Designing a minibinder against ribosome-binding factor A

A methionine on a loop of ribosome-binding factor A marks this site, and both helices of the 67-residue starting minibinder lean on it. All structures and outcomes here are computed predictions, and none has been tested experimentally.

Target: MSSHRVERVASVVRMVVSDAIANRLSDPRISHMSSVTRVEVSGDLRYATVLVSVMGSDTEGRRTLAGLQHARGYVQSLLAKRLTLRQCPLLRFQLDESIKRGSETVRLIEQTMAHDRPEATPAGEATAGEPAREPERNSGAGA

Starting binder: NEILKKAIKELKEQIKDLENQFEDESIKFKKSKDEKEKEKINELFETLLIKYFKISYLIKKLKEMLQ

Backbone model:
Amino acid sequence: MSSHRVERVASVVRMVVSDAIANRLSDPRISHMSSVTRVEVSGDLRYATVLVSVMGSDTEGRRTLAGLQHARGYVQSLLAKRLTLRQCPLLRFQLDESIKRGSETVRLIEQTMAHDRPEATPAGEATAGEPAREPERNSGAGA
Amino acid sequence: NEILKKAIKELKEQIKDLENQFEDESIKFKKSKDEKEKEKINELFETLLIKYFKISYLIKKLKEMLQ
Repeated sequence: MSSHRVERVASVVRMVVSDAIANRLSDPRISHMSSVTRVEVSGDLRYATVLVSVMGSDTEGRRTLAGLQHARGYVQSLLAKRLTLRQCPLLRFQLDESIKRGSETVRLIEQTMAHDRPEATPAGEATAGEPAREPERNSGAGA
Repeated sequence: NEILKKAIKELKEQIKDLENQFEDESIKFKKSKDEKEKEKINELFETLLIKYFKISYLIKKLKEMLQ
């Protein structure tokens, strides 16, 4: 399996699930402040893991995951309609905690090893203040 | 400690701003029939989430400093 095919399927999965969350799922457990942040498709195209991040508490995240898991069969059918020319991967839902953990990890690393290495990709700088809004040390005027 | 309390208040205002931006973009996502526009909005959601968790962590740490 080429990575191009895996990436194309992942893109379709992300859009189908994102549209479902926005327009087709009414389960109150699913937070309005949720987004599909990443889709990982197995190389054989049999499985698609949909990672969802929720702007809110851990409890809101777990409730959102429960709502998505309850709706899995319906969302699976929506995906199957979009991918009519190919076998549809089986959906799995997980919470994406990497954004939260990355924010905590990179900040600690910046405090201890910060003067080291600009990466070529935003991932190396993602939590260093990402947009211009916070690249500066945020306590310049405060304590 | 008043400086820390003021910083926390300002960061909480930024949190509310991010939540409002997310909601506004969600409305655009719901209305959109253009998949390229929806993809751009999904990328913006990720940016908003990154900012949200970064600011939320900072608020948590500042609150720990007040204790």

That methionine is target M55. Each variant is made from, and compared with, the best design so far, called the template.

1. Problem: Binder K30, on the first helix, rests against target A22 and N23, while L48, on the second, grazes target M55. What do K30N and L48I do? Solution: The pair is predicted to be strongly deleterious and is dropped. N30 keeps A22 but loses N23, I48 still grazes M55, and binder E19 leaves target M33. Shorter reach at 30 or a β-branched residue in the helix at 48 could be responsible.

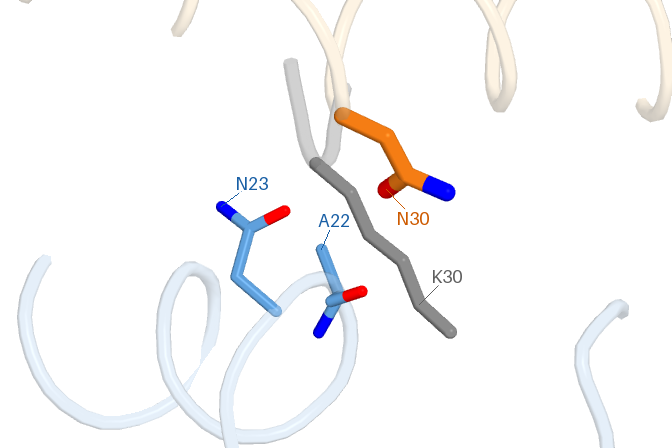
K30N beside target A22 and N23, with the old side chain gray, the new one orange and target residues blue. Throughout, dashed lines are the polar contacts of just the one model drawn; a bond that most other predictions lack is treated as absent in the text.

2. Problem: Binder E19 lies against target M33 and M55, and binder E39 against target M15. How do the hydrophobic edits E19V and E39F fare? Solution: The predicted effect is strongly negative, so the template stands. The variant cannot be placed reliably on the target, leaving no contacts to explain why.

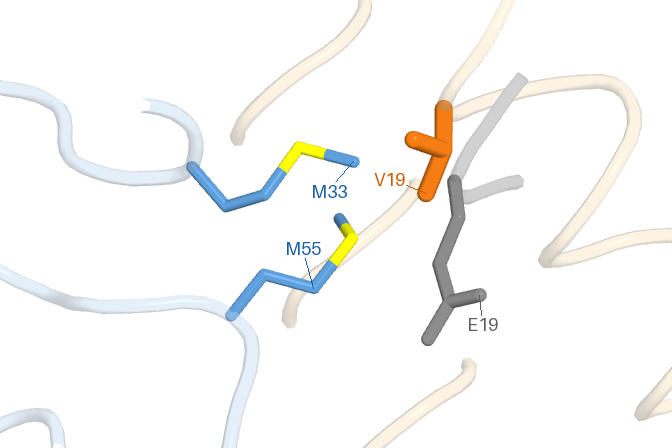
E19V with target M33 and M55, the variant laid onto the template's pose.

3. Problem: E19D shortens the binder side chain touching target M33 and M55, and Y57M replaces a ring resting on target E104. What follows? Solution: This pair is predicted to be strongly deleterious and is discarded. No dependable binding position emerges. Both variants that replace E19 fare badly, hinting that glutamate matters there, but each carries another edit.

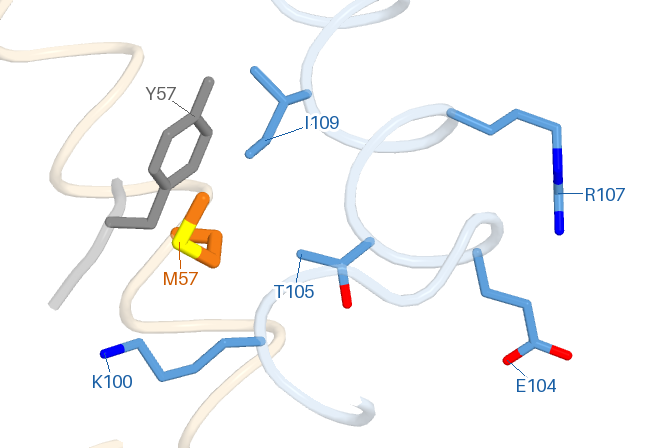
Y57M with target K100, E104, T105, R107 and I109.

4. Problem: On the binder's second helix, N42 skims target R14, M15 and S18, while F45 covers target S35. What comes of N42M with F45K? Solution: The edits are predicted to be beneficial, and both enter the template. M42 settles against R14, K45 only brushes target S34 and S35, and binder Y52 loses its packing against target G56. Methionine may suit arginine's hydrocarbon stem, or lysine the polar serines.

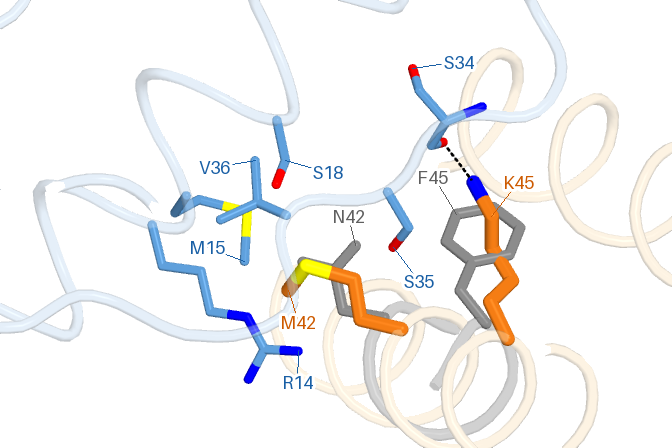
N42M and F45K with target R14, M15, S18, S34, S35 and V36.

5. Problem: Binder M42 touches target R14, and binder Y52 sits on target M55 while hydrogen bonding to the backbone of G56. What about M42L with Y52F? Solution: The predicted effect is positive, and both are kept. L42 reaches target S18 as well as R14, F52 lies against M55 and G56 without the hydrogen bond, and binder F29 gains target M15. Closer nonpolar packing may account for the gain.

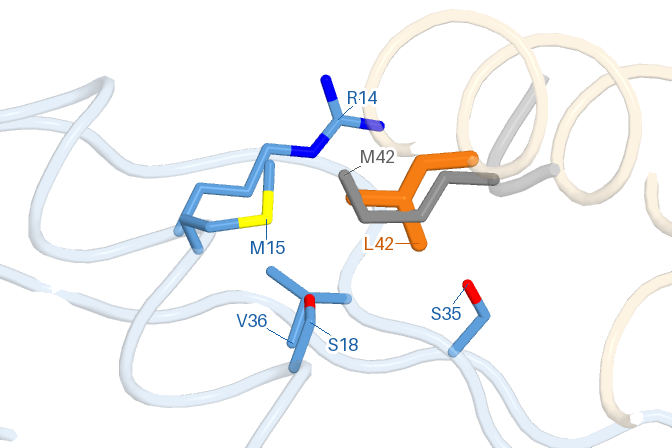
M42L with target R14, M15, S18, S35 and V36.

6. Problem: Binder L42 meets target R14 and S18, and binder F52 meets target M55 and G56. What if L42F adds bulk and F52Y restores the hydroxyl? Solution: The variant is predicted to be neutral and is not adopted. F42 adds target M15, Y52 regains its hydrogen bond, and binder L49 reaches target I99. However, binder F29 leaves M15, and binder E35 and K38 lose salt bridges to target R82 and D19, respectively. Gains and losses may cancel.

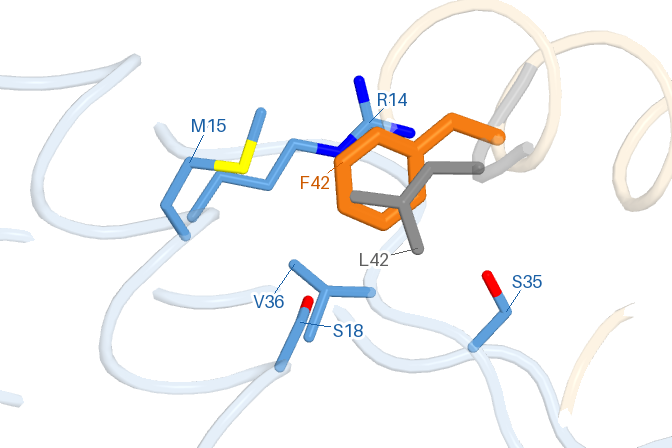
L42F with target R14, M15, S18, S35 and V36.

7. Problem: Binder E35 forms a salt bridge with target R82, while binder E46 lightly touches target R14, T37 and I99. How do E35F and E46K fare? Solution: Predicted to be beneficial, this variant becomes the template. F35 lies against target S11 and M15, and K46 rests on T37 and I99, hydrogen bonding to the T37 backbone. Binder E43 gains a salt bridge to R14, E39 a hydrogen bond to S11, and F29 contact with target D19, while Y57 leaves target E104. Either the new aromatic packing or lysine's ability to donate a hydrogen bond could explain the result.

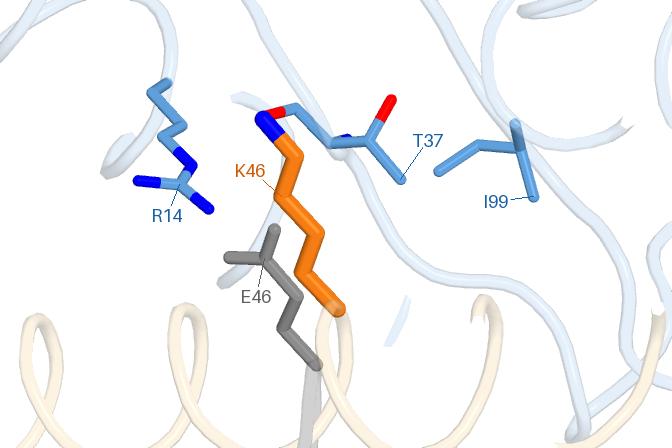
E46K with target R14, T37 and I99.

8. Problem: Binder F29 spans target M15, S18, D19 and A22, and binder F35 covers target S11 and M15. What do F29D and F35M bring? Solution: The predicted effect is negative, and neither is kept. D29 merely grazes A22, M35 holds only M15, and the salt bridges to target D19 and R14 disappear, although binder E39 gains M15. A likely cause is swapping a broad ring for a short acid near the acidic D19.

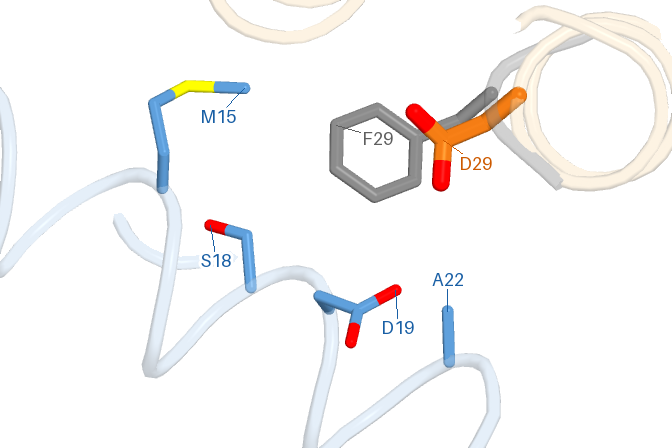
F29D with target M15, S18, D19 and A22.

9. Problem: Binder L11 has no lasting contact with the target, and binder L48 only brushes target M55. What happens with L11F and L48A? Solution: The pair is predicted to be neutral, leaving the template as it is. The binder shifts, but F11 stays out of the interface and A48 still brushes M55. Neither position seems to contribute much there.

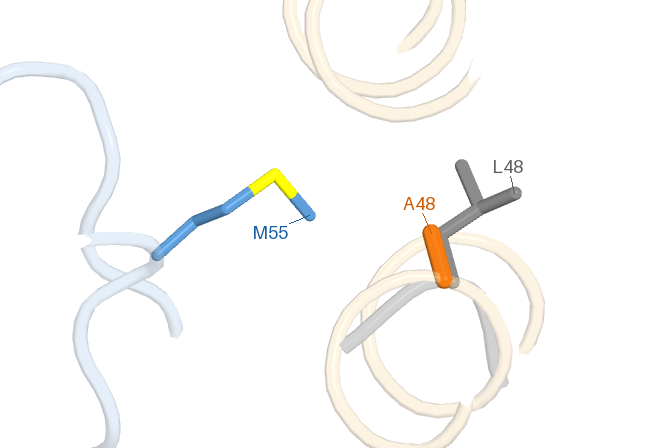
L48A with target M55, the old binder laid onto the new pose.

10. Problem: Binder I3 lies outside the interface, while binder Y57 now leans on target R107. What is the effect of I3M with Y57A? Solution: The prediction is neutral, and the template stays. The binder moves, and neither new side chain holds a target contact. The ring at 57 therefore appears dispensable.

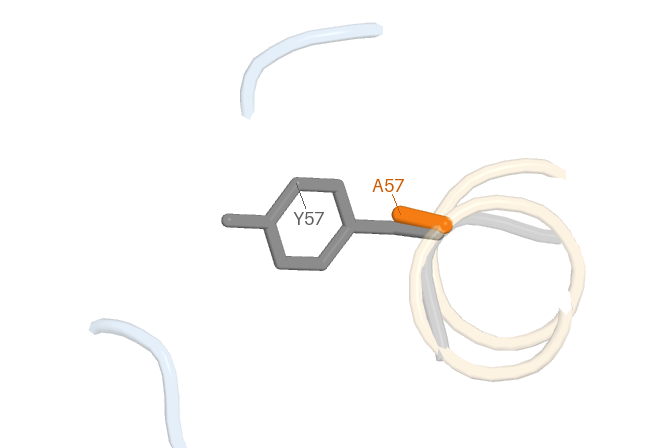
Y57A, the old binder laid onto the new pose, with no target residue near enough to draw.

11. Problem: Binder K30 touches target A22, and binder F52 touches target M55 and G56. Where do K30R and F52Y lead? Solution: Together they are predicted to be neutral and are not carried forward. Both new residues keep the same partners, probably because the edits preserve a long cation and an aromatic ring.

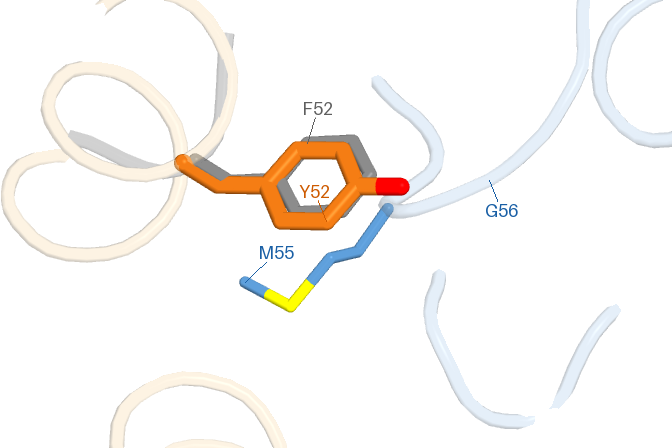
F52Y with target M55 and G56.

12. Problem: Neither I3 on the binder's first helix nor K51 on its second touches the target consistently. How do I3W and K51R fare? Solution: The predicted effect is negligible, so the template is retained. W3 and R51 also find no stable partner, which probably explains the result.

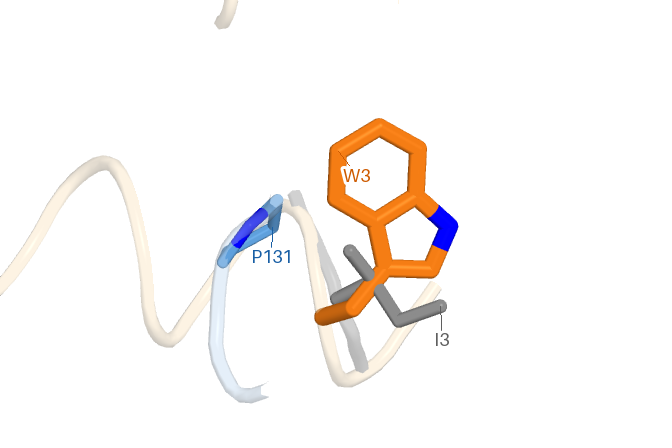
I3W with target P131, the old binder laid onto the new pose.

13. Problem: Binder K30 rests on target A22, while binder K38 lies along target M15 and pairs with D19. What do K30R and K38R do? Solution: This variant is predicted to be neutral and is set aside. R30 only skims target A22 and N23, and R38 preserves both the packing and the salt bridge. Either long, positive side chain seems to serve at 38.

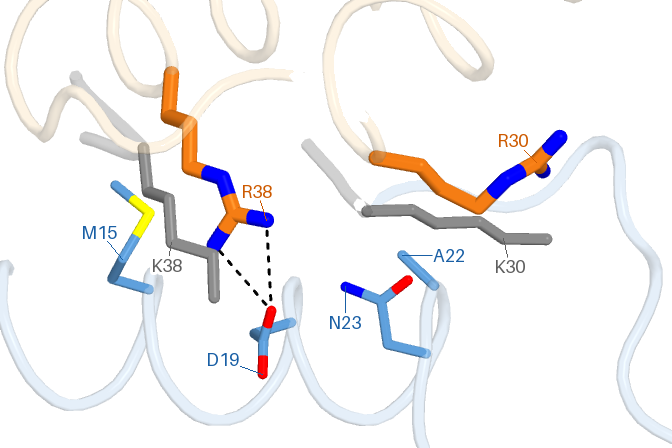
K38R and K30R with target M15, D19, A22 and N23.

14. Problem: Binder E39 hydrogen bonds to target S11, and binder F53 covers target I99 and K100. What if E39D and F53L shrink both? Solution: The edits are predicted to be deleterious and are dropped. D39 trades S11 for a salt bridge with target R14, and L53 retains only I99. The binder shifts, gaining some contacts while its E19, F22 and K45 lose target M55, S34 and S35, respectively. Reduced reach at either edited position may unsettle the wider fit.

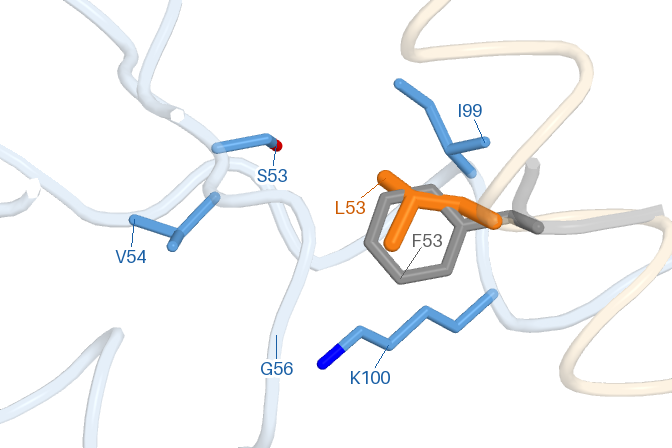
F53L with target S53, V54, G56, I99 and K100.

15. Problem: Further along the second helix, binder K54 and Y57 meet target V106 and R107, respectively. What results from K54R with Y57A? Solution: The predicted effect is neutral, and the template holds. In a shifted pose, R54 just reaches target G102, A57 grazes target S103, and binder K46 loses target I99. This edge of the interface seems tolerant of change.

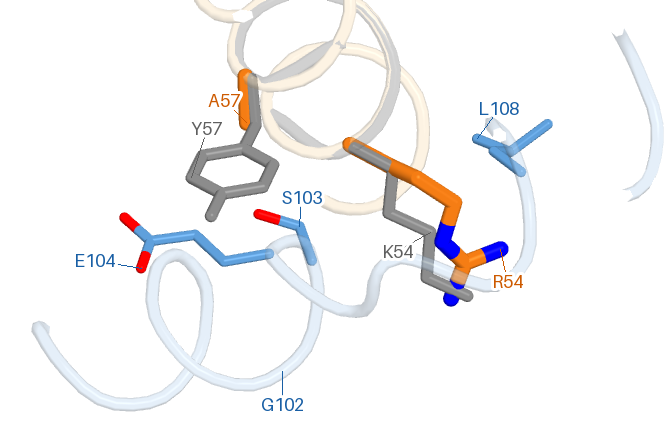
K54R and Y57A with target G102, S103, E104 and L108, the old binder laid onto the new pose.

16. Problem: Binder E10 has no regular target partner, while binder F35 touches target S11 and M15. How do E10Y and F35M fare? Solution: They are predicted to be neutral and are not adopted. Y10 stays out of contact, M35 keeps only M15, and binder E39 also meets M15. Since F35M is tolerated here, F29D is the likelier cause of the loss in variant 8.

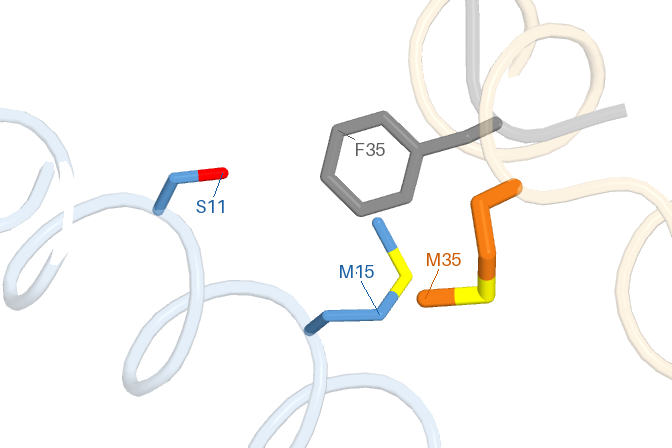
F35M with target S11 and M15.

The best design is variant 7, which differs from the start by E35F, N42L, F45K, E46K and Y52F. Their combined predicted effect is strongly positive, and the interface is modelled with confidence.

Final binder: NEILKKAIKELKEQIKDLENQFEDESIKFKKSKDFKEKEKILELKKTLLIKFFKISYLIKKLKEMLQ

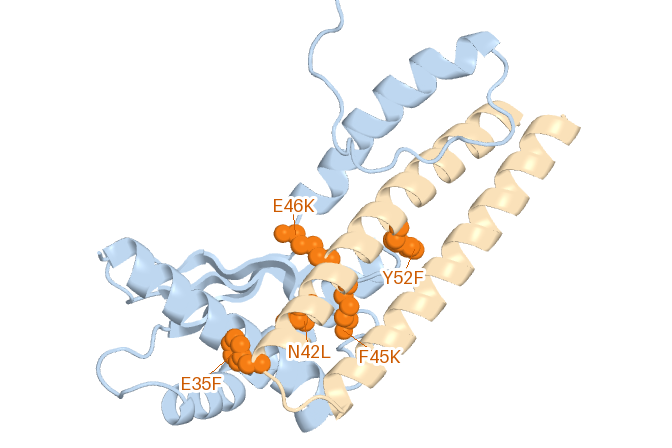
The final complex, with the target pale blue, the binder pale orange and side chains that differ from the start as orange spheres.

What does this target want from a binder? Along the target helix from S11 to A22, the predictions favor hydrophobic side chains: phenylalanine at binder position 29, phenylalanine or methionine at 35, and leucine or phenylalanine at 42. Charged binder residues border them, with lysine or arginine at 38 facing target D19, E39 facing target S11, and E43 facing target R14.

Around target M55, the favored binder keeps E19, F22, L49 and an aromatic ring at 52, whose hydroxyl appears optional. Binder lysines at 45 and 46 meet target S35 and T37, while binder I50 and F53 cover target I99. Because edits come in pairs, these individual preferences are inferences, and those for unedited positions rest on contacts alone.

The predictions tolerate the changes tried at binder positions 3, 10, 11, 51 and 54, as well as alanine at 48 or 57. They argue against an acid at 29, shortening 39 and 53 together, combining K30N with L48I, and the pairs E19V with E39F and E19D with Y57M.